The surface this nanobody is meant to cover lies on a DUF1573 domain-containing protein from Bacteroidia. It is built mostly of β-strands, with some loop residues alongside. All structures and binding effects here are predictions, and they may be mistaken.

Target sequence: MKVSFILLITLIFSACSGGGEQQSGTSVNNQKNATPAAFDFVEEIHNFGELIAGEKVIYSFPFTNTGGSDIKIEKAESECVCLEISFDQKAIKPGEKGLLRVVYDTSGLFGTQFQMFRISANNGTLTKELAVTADVRNENIIYQ

Starting nanobody: EVQLVESGGGLVQAGGSLRLSCVASGITISDNVMAWYRQPPGNERDWVATILKDGPKYADSVKGRFTVSRDNAKNTLYLQMNSLEPEDTATYYCWDVTNKIWGQGTLVTVSS

Predicted structure:
Amino acid sequence: MKVSFILLITLIFSACSGGGEQQSGTSVNNQKNATPAAFDFVEEIHNFGELIAGEKVIYSFPFTNTGGSDIKIEKAESECVCLEISFDQKAIKPGEKGLLRVVYDTSGLFGTQFQMFRISANNGTLTKELAVTADVRNENIIYQ
Amino acid sequence: EVQLVESGGGLVQAGGSLRLSCVASGITISDNVMAWYRQPPGNERDWVATILKDGPKYADSVKGRFTVSRDNAKNTLYLQMNSLEPEDTATYYCWDVTNKIWGQGTLVTVSS
Repeated sequence: MKVSFILLITLIFSACSGGGEQQSGTSVNNQKNATPAAFDFVEEIHNFGELIAGEKVIYSFPFTNTGGSDIKIEKAESECVCLEISFDQKAIKPGEKGLLRVVYDTSGLFGTQFQMFRISANNGTLTKELAVTADVRNENIIYQ
Repeated sequence: EVQLVESGGGLVQAGGSLRLSCVASGITISDNVMAWYRQPPGNERDWVATILKDGPKYADSVKGRFTVSRDNAKNTLYLQMNSLEPEDTATYYCWDVTNKIWGQGTLVTVSS
């Protein structure tokens, strides 16, 4: 018999046993079943276009927390010292928006650039890789 | 109107190969930064490869197995995927980084 892949929706859900039911007791909130936090970035690679070497440019990557738990960003790492990434230290709640601010210093760079970085949140359980790109040219081209 | 349309996905056994295509219309992609991403079932979207003027860049998980290229005469980006593994199962998307346009995706399923 062929298994149809109707992975349909089984969504049942379960019980929304959301708490309501009085079972108050000592243990109170158990959010162990909360949906995990999730980043939703519309743009995961930002293209600065053409830059002249030595320019410093800034872009903030907007995202939404589309999960069910807070996002607390703890670090950002990149292999190139040309990127400086900053982020809000407070948690981003479900449904809220946040920004990752990137300062990109093109000093000493030349040609087509692609620079990745990684952010880590929630004690390392949530990570995301992002990038910036640009075409960096020298100052020999005169803009009149 | 501008579109990116992926094709070439399908079911393949582990160790096999597939070649994905991403055909652009409404824009010329020959000078654009283009990328491939994939979204495994139930997981977030992951970067796979980017093609730049000076060559491609690859995620470590696919380096040596996947090759990105483009054919300017056909306005098409390709992803050649060799030595496929079950972990490569995902919907694959192309992304025009310059124009900020996603394609609709093509599903690749790798069975063991």

Residues are numbered sequentially along each chain, without an antibody numbering scheme. Each mutant is made from, and compared with, the best design so far. At first that is the starting nanobody, which cannot be placed reliably on the target.

## Mutant 1: L52V

Is L52V a gain, a loss or neutral for binding? A predicted loss. Valine shortens a hydrophobic side chain in CDR2, but neither version has a dependable pose, so contacts cannot explain the result.

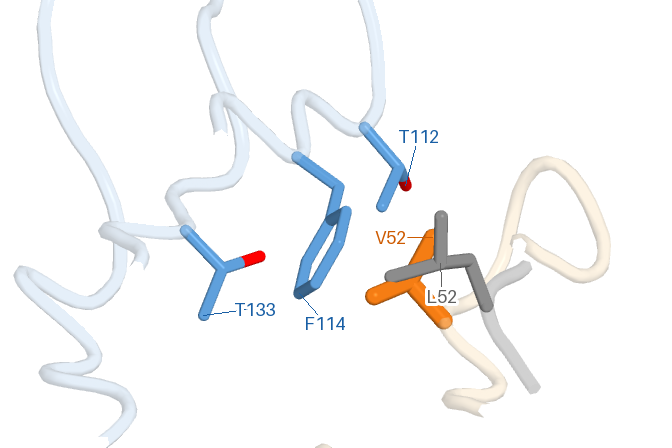
L52V near target T112, F114 and T133, with the old side chain gray, the new one orange and target residues blue. Only one of the repeated predictions is pictured each time, with dashes for its possible hydrogen bonds; the text follows the consensus of the predictions, so the two can differ.

## Mutant 2: T98L

How does T98L affect the bound state? It is predicted to destabilise it. A small polar CDR3 residue becomes larger and hydrophobic, and the binder's placement stays uncertain.

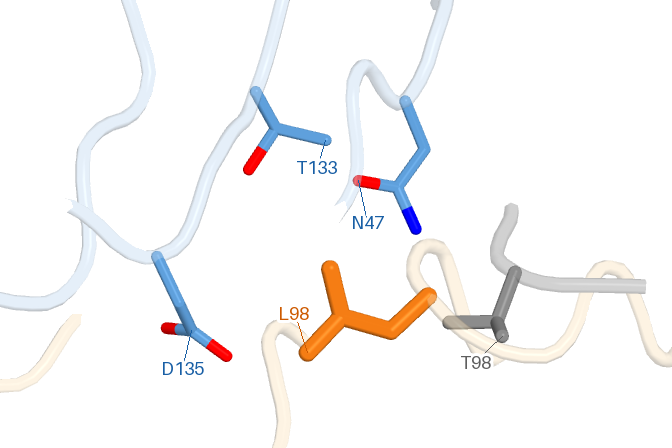
T98L with target N47, T133 and D135.

## Mutant 3: L52H

Does L52H make the nanobody a weaker binder? Yes, weaker in the prediction. A polar ring replaces the CDR2 leucine, again with no trustworthy contacts to interpret.

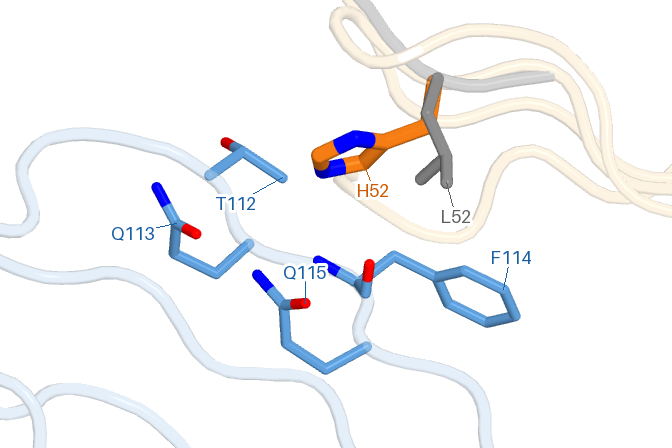
L52H with target T112, Q113, F114 and Q115, the old binder overlaid on the new pose.

## Mutant 4: K100R

Does K100R compromise binding? Yes, it is expected to. Arginine preserves this CDR3 position's positive charge, but the pose remains unresolved and the reason unclear.

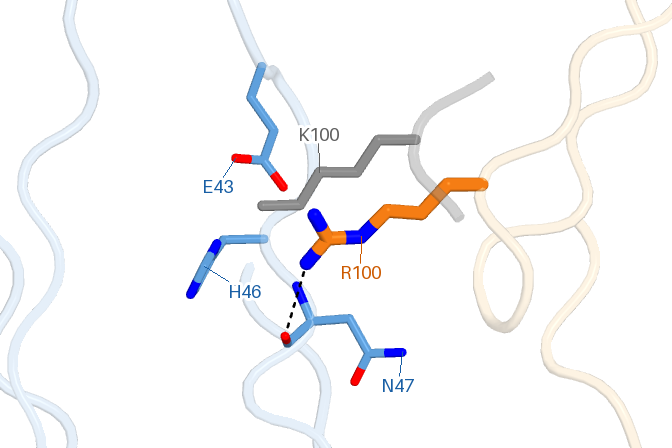
K100R with target E43, H46 and N47.

## Mutant 5: K57R

Is the K57R mutant a weaker or stronger partner for the target? Much stronger, the prediction suggests. A credible pose now emerges, with R57 in CDR2 lying against target F114. Arginine's flat, charged end can stack on an aromatic ring, which may suit this spot better than lysine's compact tip. K57R is carried forward.

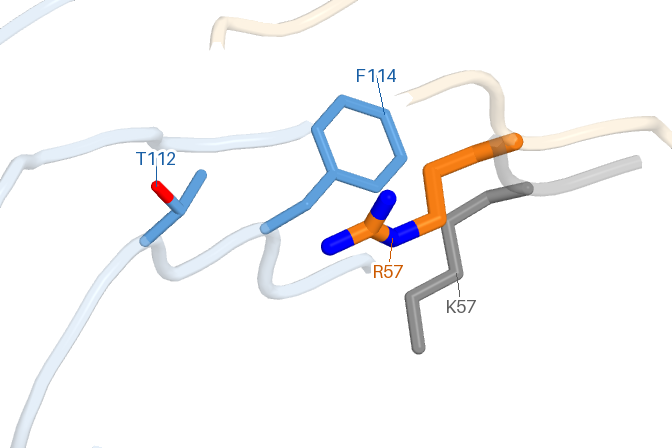
K57R with target T112 and F114.

## Mutant 6: D31S and T98D

Are D31S and T98D together a gain, a loss or neutral? A predicted gain. In CDR3, T98 only grazes target N47, whereas D98 hydrogen-bonds to it, a natural pairing of carboxylate and amide. Position 31 in CDR1 makes no lasting contact either way, and binder R45 comes near the like-charged target K128. The hydrogen bond plausibly helps, but neither mutation is tested alone. Both are kept.

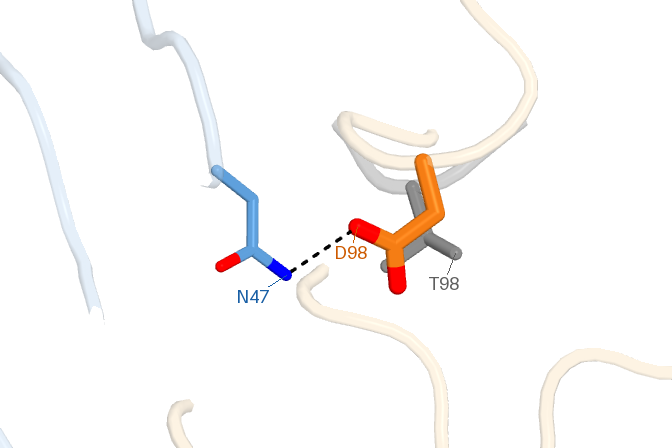
T98D with target N47.

## Mutant 7: P56I and D98S

What do P56I and D98S do to the bound state? They are computed to destabilise it. Serine retains the hydrogen bond to target N47, and CDR2 position 56 has no steady contact before or after. Binder D54 gains a hydrogen bond to target T112, while binder L52 loses touch with target T133. Lost proline rigidity or an uncharged partner for N47 could each be responsible.

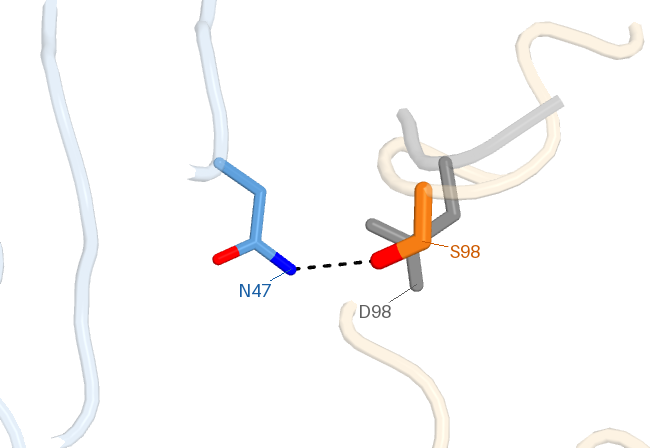
D98S with target N47.

## Mutant 8: T50D and K53A

Do T50D and K53A weaken binding? Yes, greatly, according to the prediction. In CDR2, T50 rests against target F114 and K53 against target D135, but the mutant has no reliable pose. Putting a charge beside an aromatic ring may be costly, as may removing a lysine near an acid; the two effects cannot be separated.

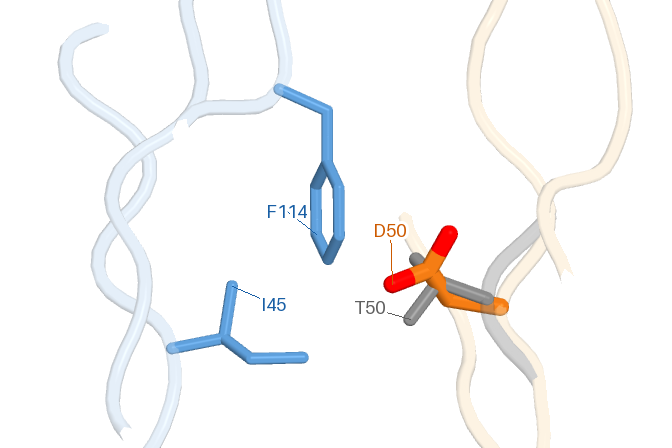
T50D with target I45 and F114, the mutant overlaid on the earlier pose.

## Mutant 9: T50I and L52P

Do T50I and L52P compromise binding relative to the best design so far? Yes, severely in the model. I50 keeps target F114 and adds target I45. However, L52 touches target T112, F114 and T133, while P52 reaches only T112. Binder D54 gains a hydrogen bond to T112, and binder R45 leaves target K128. Proline's lost packing and restricted backbone are plausible causes, though it is not tested alone.

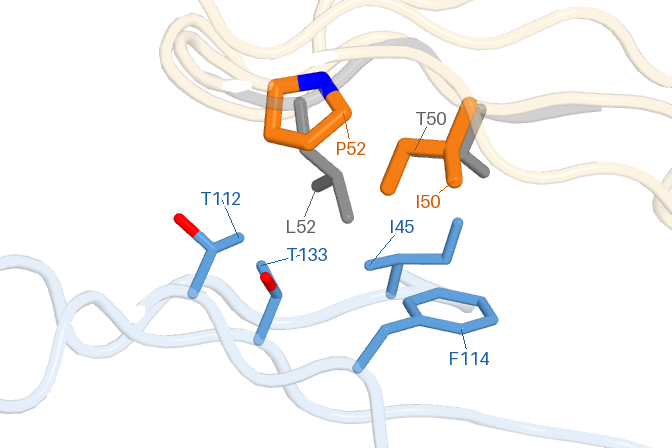
T50I and L52P with target I45, T112, F114 and T133.

## Mutant 10: V97Q

Is the V97Q mutant a weaker or stronger partner? Far weaker, by prediction. V97 in CDR3 sits against target I45, whereas Q97 meets target M116 in a different pose. The hydrophobic pairing of valine and isoleucine probably helps hold the binder in place, a job for which a longer, polar side chain is poorly suited.

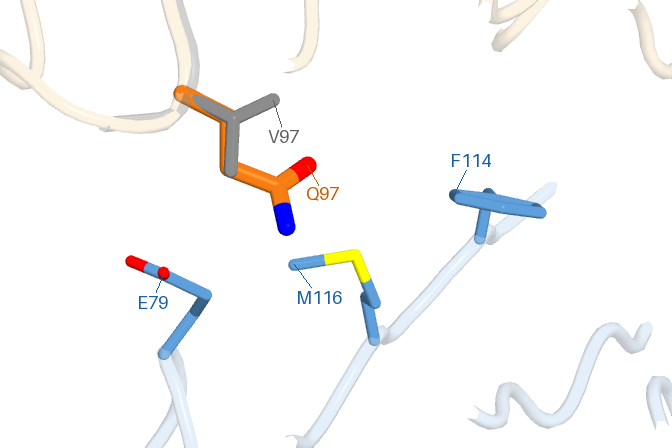
V97Q with target E79, F114 and M116, the old binder overlaid on the new pose.

## Mutant 11: D54Y

Does D54Y count as a gain, a loss or neutral? A computed loss. Both residues touch target T112 from CDR2, so the large ring finds no new partner. Binder R45 moves away from target K128, yet easing that potential repulsion is evidently not enough. A small polar residue may simply fit better here.

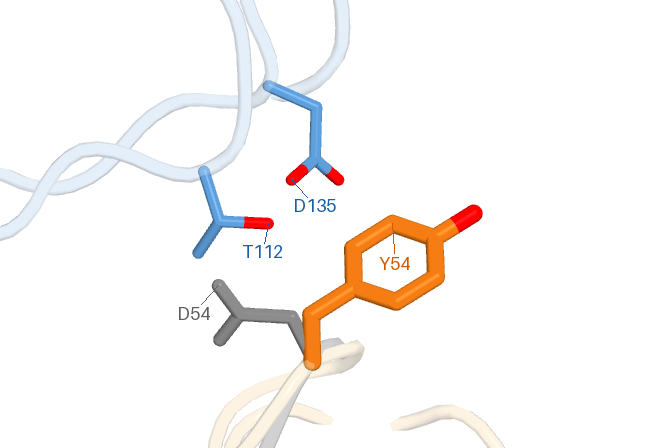
D54Y with target T112 and D135.

## Mutant 12: D54E and D98S

How do D54E and D98S affect the bound state? They are predicted to destabilise it greatly. Binder D54 contacts target T112 and binder D98 bonds to target N47, but the mutant cannot be placed with confidence. A pose survives D98S in mutant 7, which casts suspicion on the longer glutamate without isolating it.

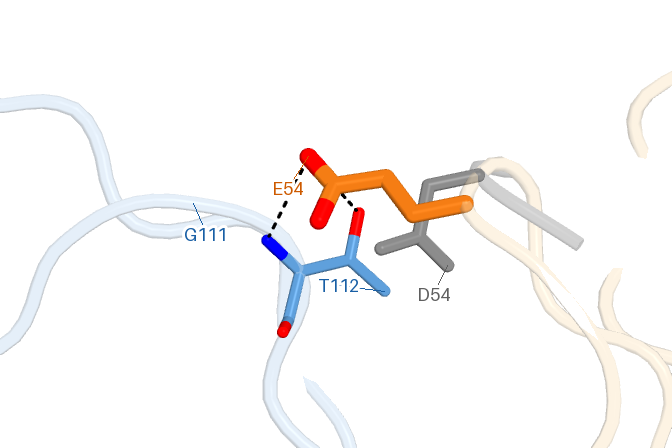
D54E with target G111 and T112.

## Mutant 13: K100D

Does K100D make this a weaker binder? Yes, it is expected to be much weaker. K100 lies along target E43 and forms a salt bridge with it; with aspartate, no dependable pose remains. Reversing the charge probably turns attraction into repulsion. Charge may not be everything, since K100R also fares worse, albeit before a pose is established.

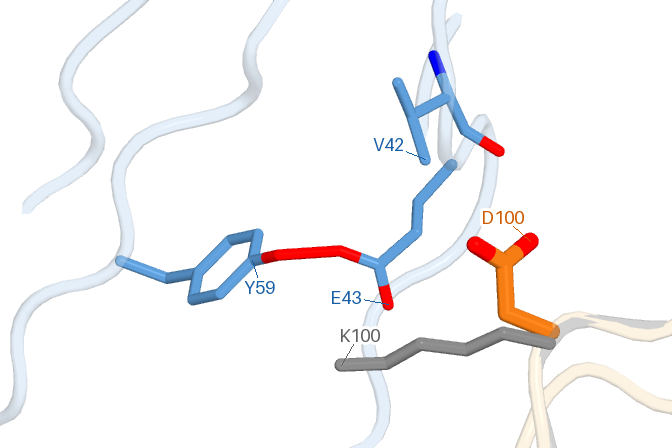
K100D with target V42, E43 and Y59, the mutant overlaid on the earlier pose.

## Mutant 14: D54L

Does D54L compromise binding? Yes, in the prediction it does. Leucine touches target T112 just as aspartate does, so the contacts leave the loss unexplained. Together with the tyrosine and glutamate mutants, it suggests a preference for aspartate's short, polar side chain.

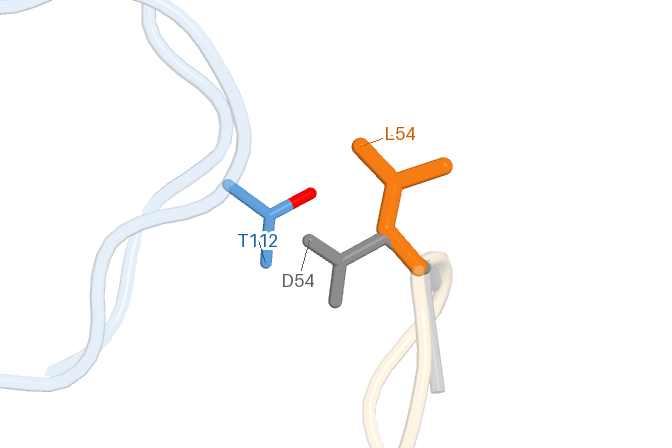
D54L with target T112.

## Mutant 15: T50L

Is the T50L mutant a weaker or stronger partner? Apparently neither, as predicted binding is about the same. Leucine takes over threonine's contact with target F114, and binder R45 is no longer close to target K128. The position seems to tolerate a larger hydrophobic residue without profiting from it. T50 stays.

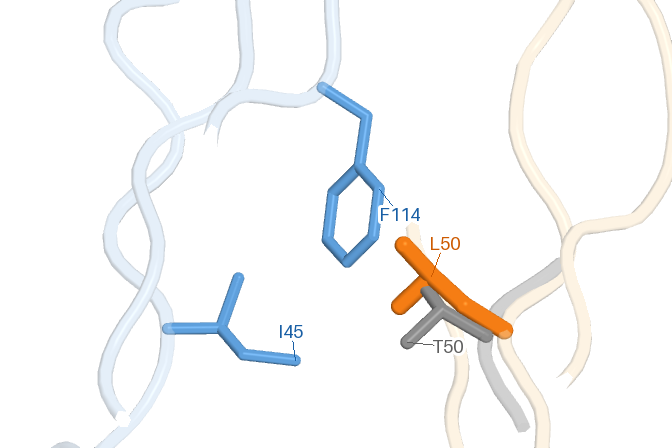
T50L with target I45 and F114.

## Mutant 16: L52Q

Is L52Q a gain, a loss or neutral? A large predicted loss. Leucine nestles against target T112, F114 and T133, while glutamine leaves the pose uncertain. A polar amide is probably a poor substitute against the phenylalanine ring and threonine methyl groups.

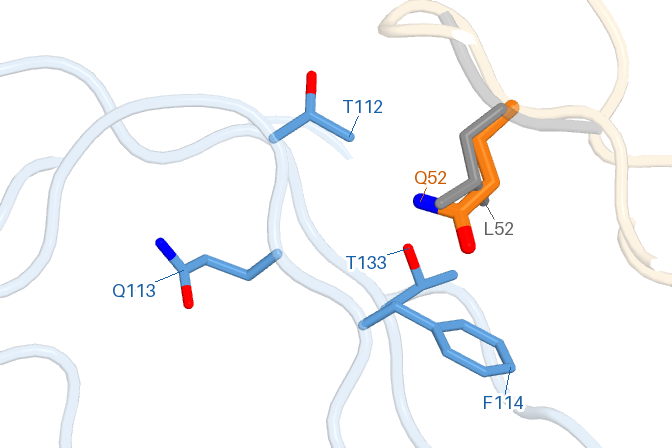
L52Q with target T112, Q113, F114 and T133, the mutant overlaid on the earlier pose.

## Mutant 17: N32D

What does N32D do to the bound state? It is predicted to stabilise it. Neither residue at this CDR1 position makes steady contact with the target, but framework residue E44 of the binder gains a salt bridge to target K128. The effect is presumably indirect, perhaps through a small shift in loop shape or seating. N32D is carried forward.

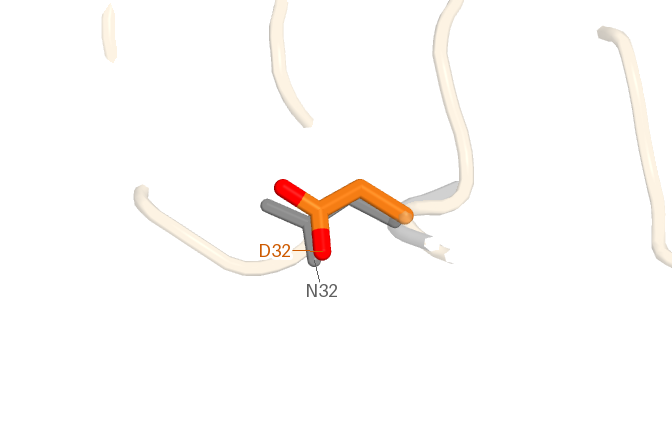
N32D, with no target residue close enough to be drawn.

## Mutant 18: L52I

Does L52I make the nanobody a weaker binder? Yes, weaker as modelled. In the design carrying N32D, L52 touches target T112 and F114, and isoleucine does the same. The contacts do not explain the difference, though branching closer to the backbone may spoil the fit, as it might for valine.

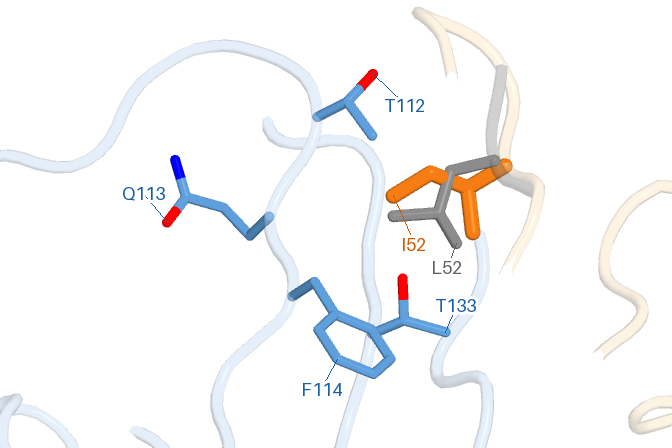
L52I with target T112, Q113, F114 and T133.

## What the target wants

The best design overall is mutant 17, which carries D31S, N32D, K57R and T98D. It has a confidently modelled interface and is predicted to bind far better than the starting nanobody.

Final sequence: EVQLVESGGGLVQAGGSLRLSCVASGITISSDVMAWYRQPPGNERDWVATILKDGPRYADSVKGRFTVSRDNAKNTLYLQMNSLEPEDTATYYCWDVDNKIWGQGTLVTVSS

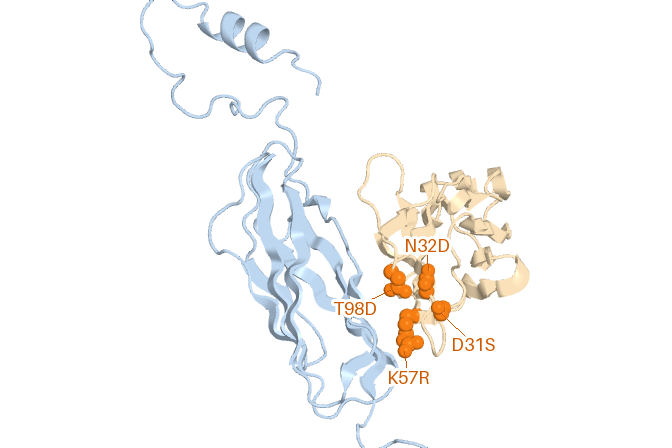
The final complex, with the target pale blue, the binder pale orange and side chains that differ from the start as orange spheres.

The predictions favor close packing around target F114, supplied by binder W47, T50, L52 and R57. Arginine is preferred over lysine at 57, leucine over every alternative tried at 52, and threonine or leucine serves at 50. Nearby, binder W47 also covers target M116, and binder V97 and Y37 cover target I45, with hydrophobic valine preferred over glutamine at 97.

Around this core, the predictions favor matched polar partners: binder K100 with target E43, binder D98 with target N47 and the short binder D54 beside target T112. The framework adds salt bridges from binder E44 to target K128 and from binder R45 to target E44, although neither framework position is mutated. Aspartate is also favored at binder position 32, away from direct contact.

The changes to avoid, on these predictions, are polar residues at binder positions 52 and 97, a negative charge at 100 and larger side chains at 54. Proline at 52, aspartate at 50, alanine at 53, isoleucine at 56 and serine at 98 also deserve caution, though each is seen only alongside another mutation.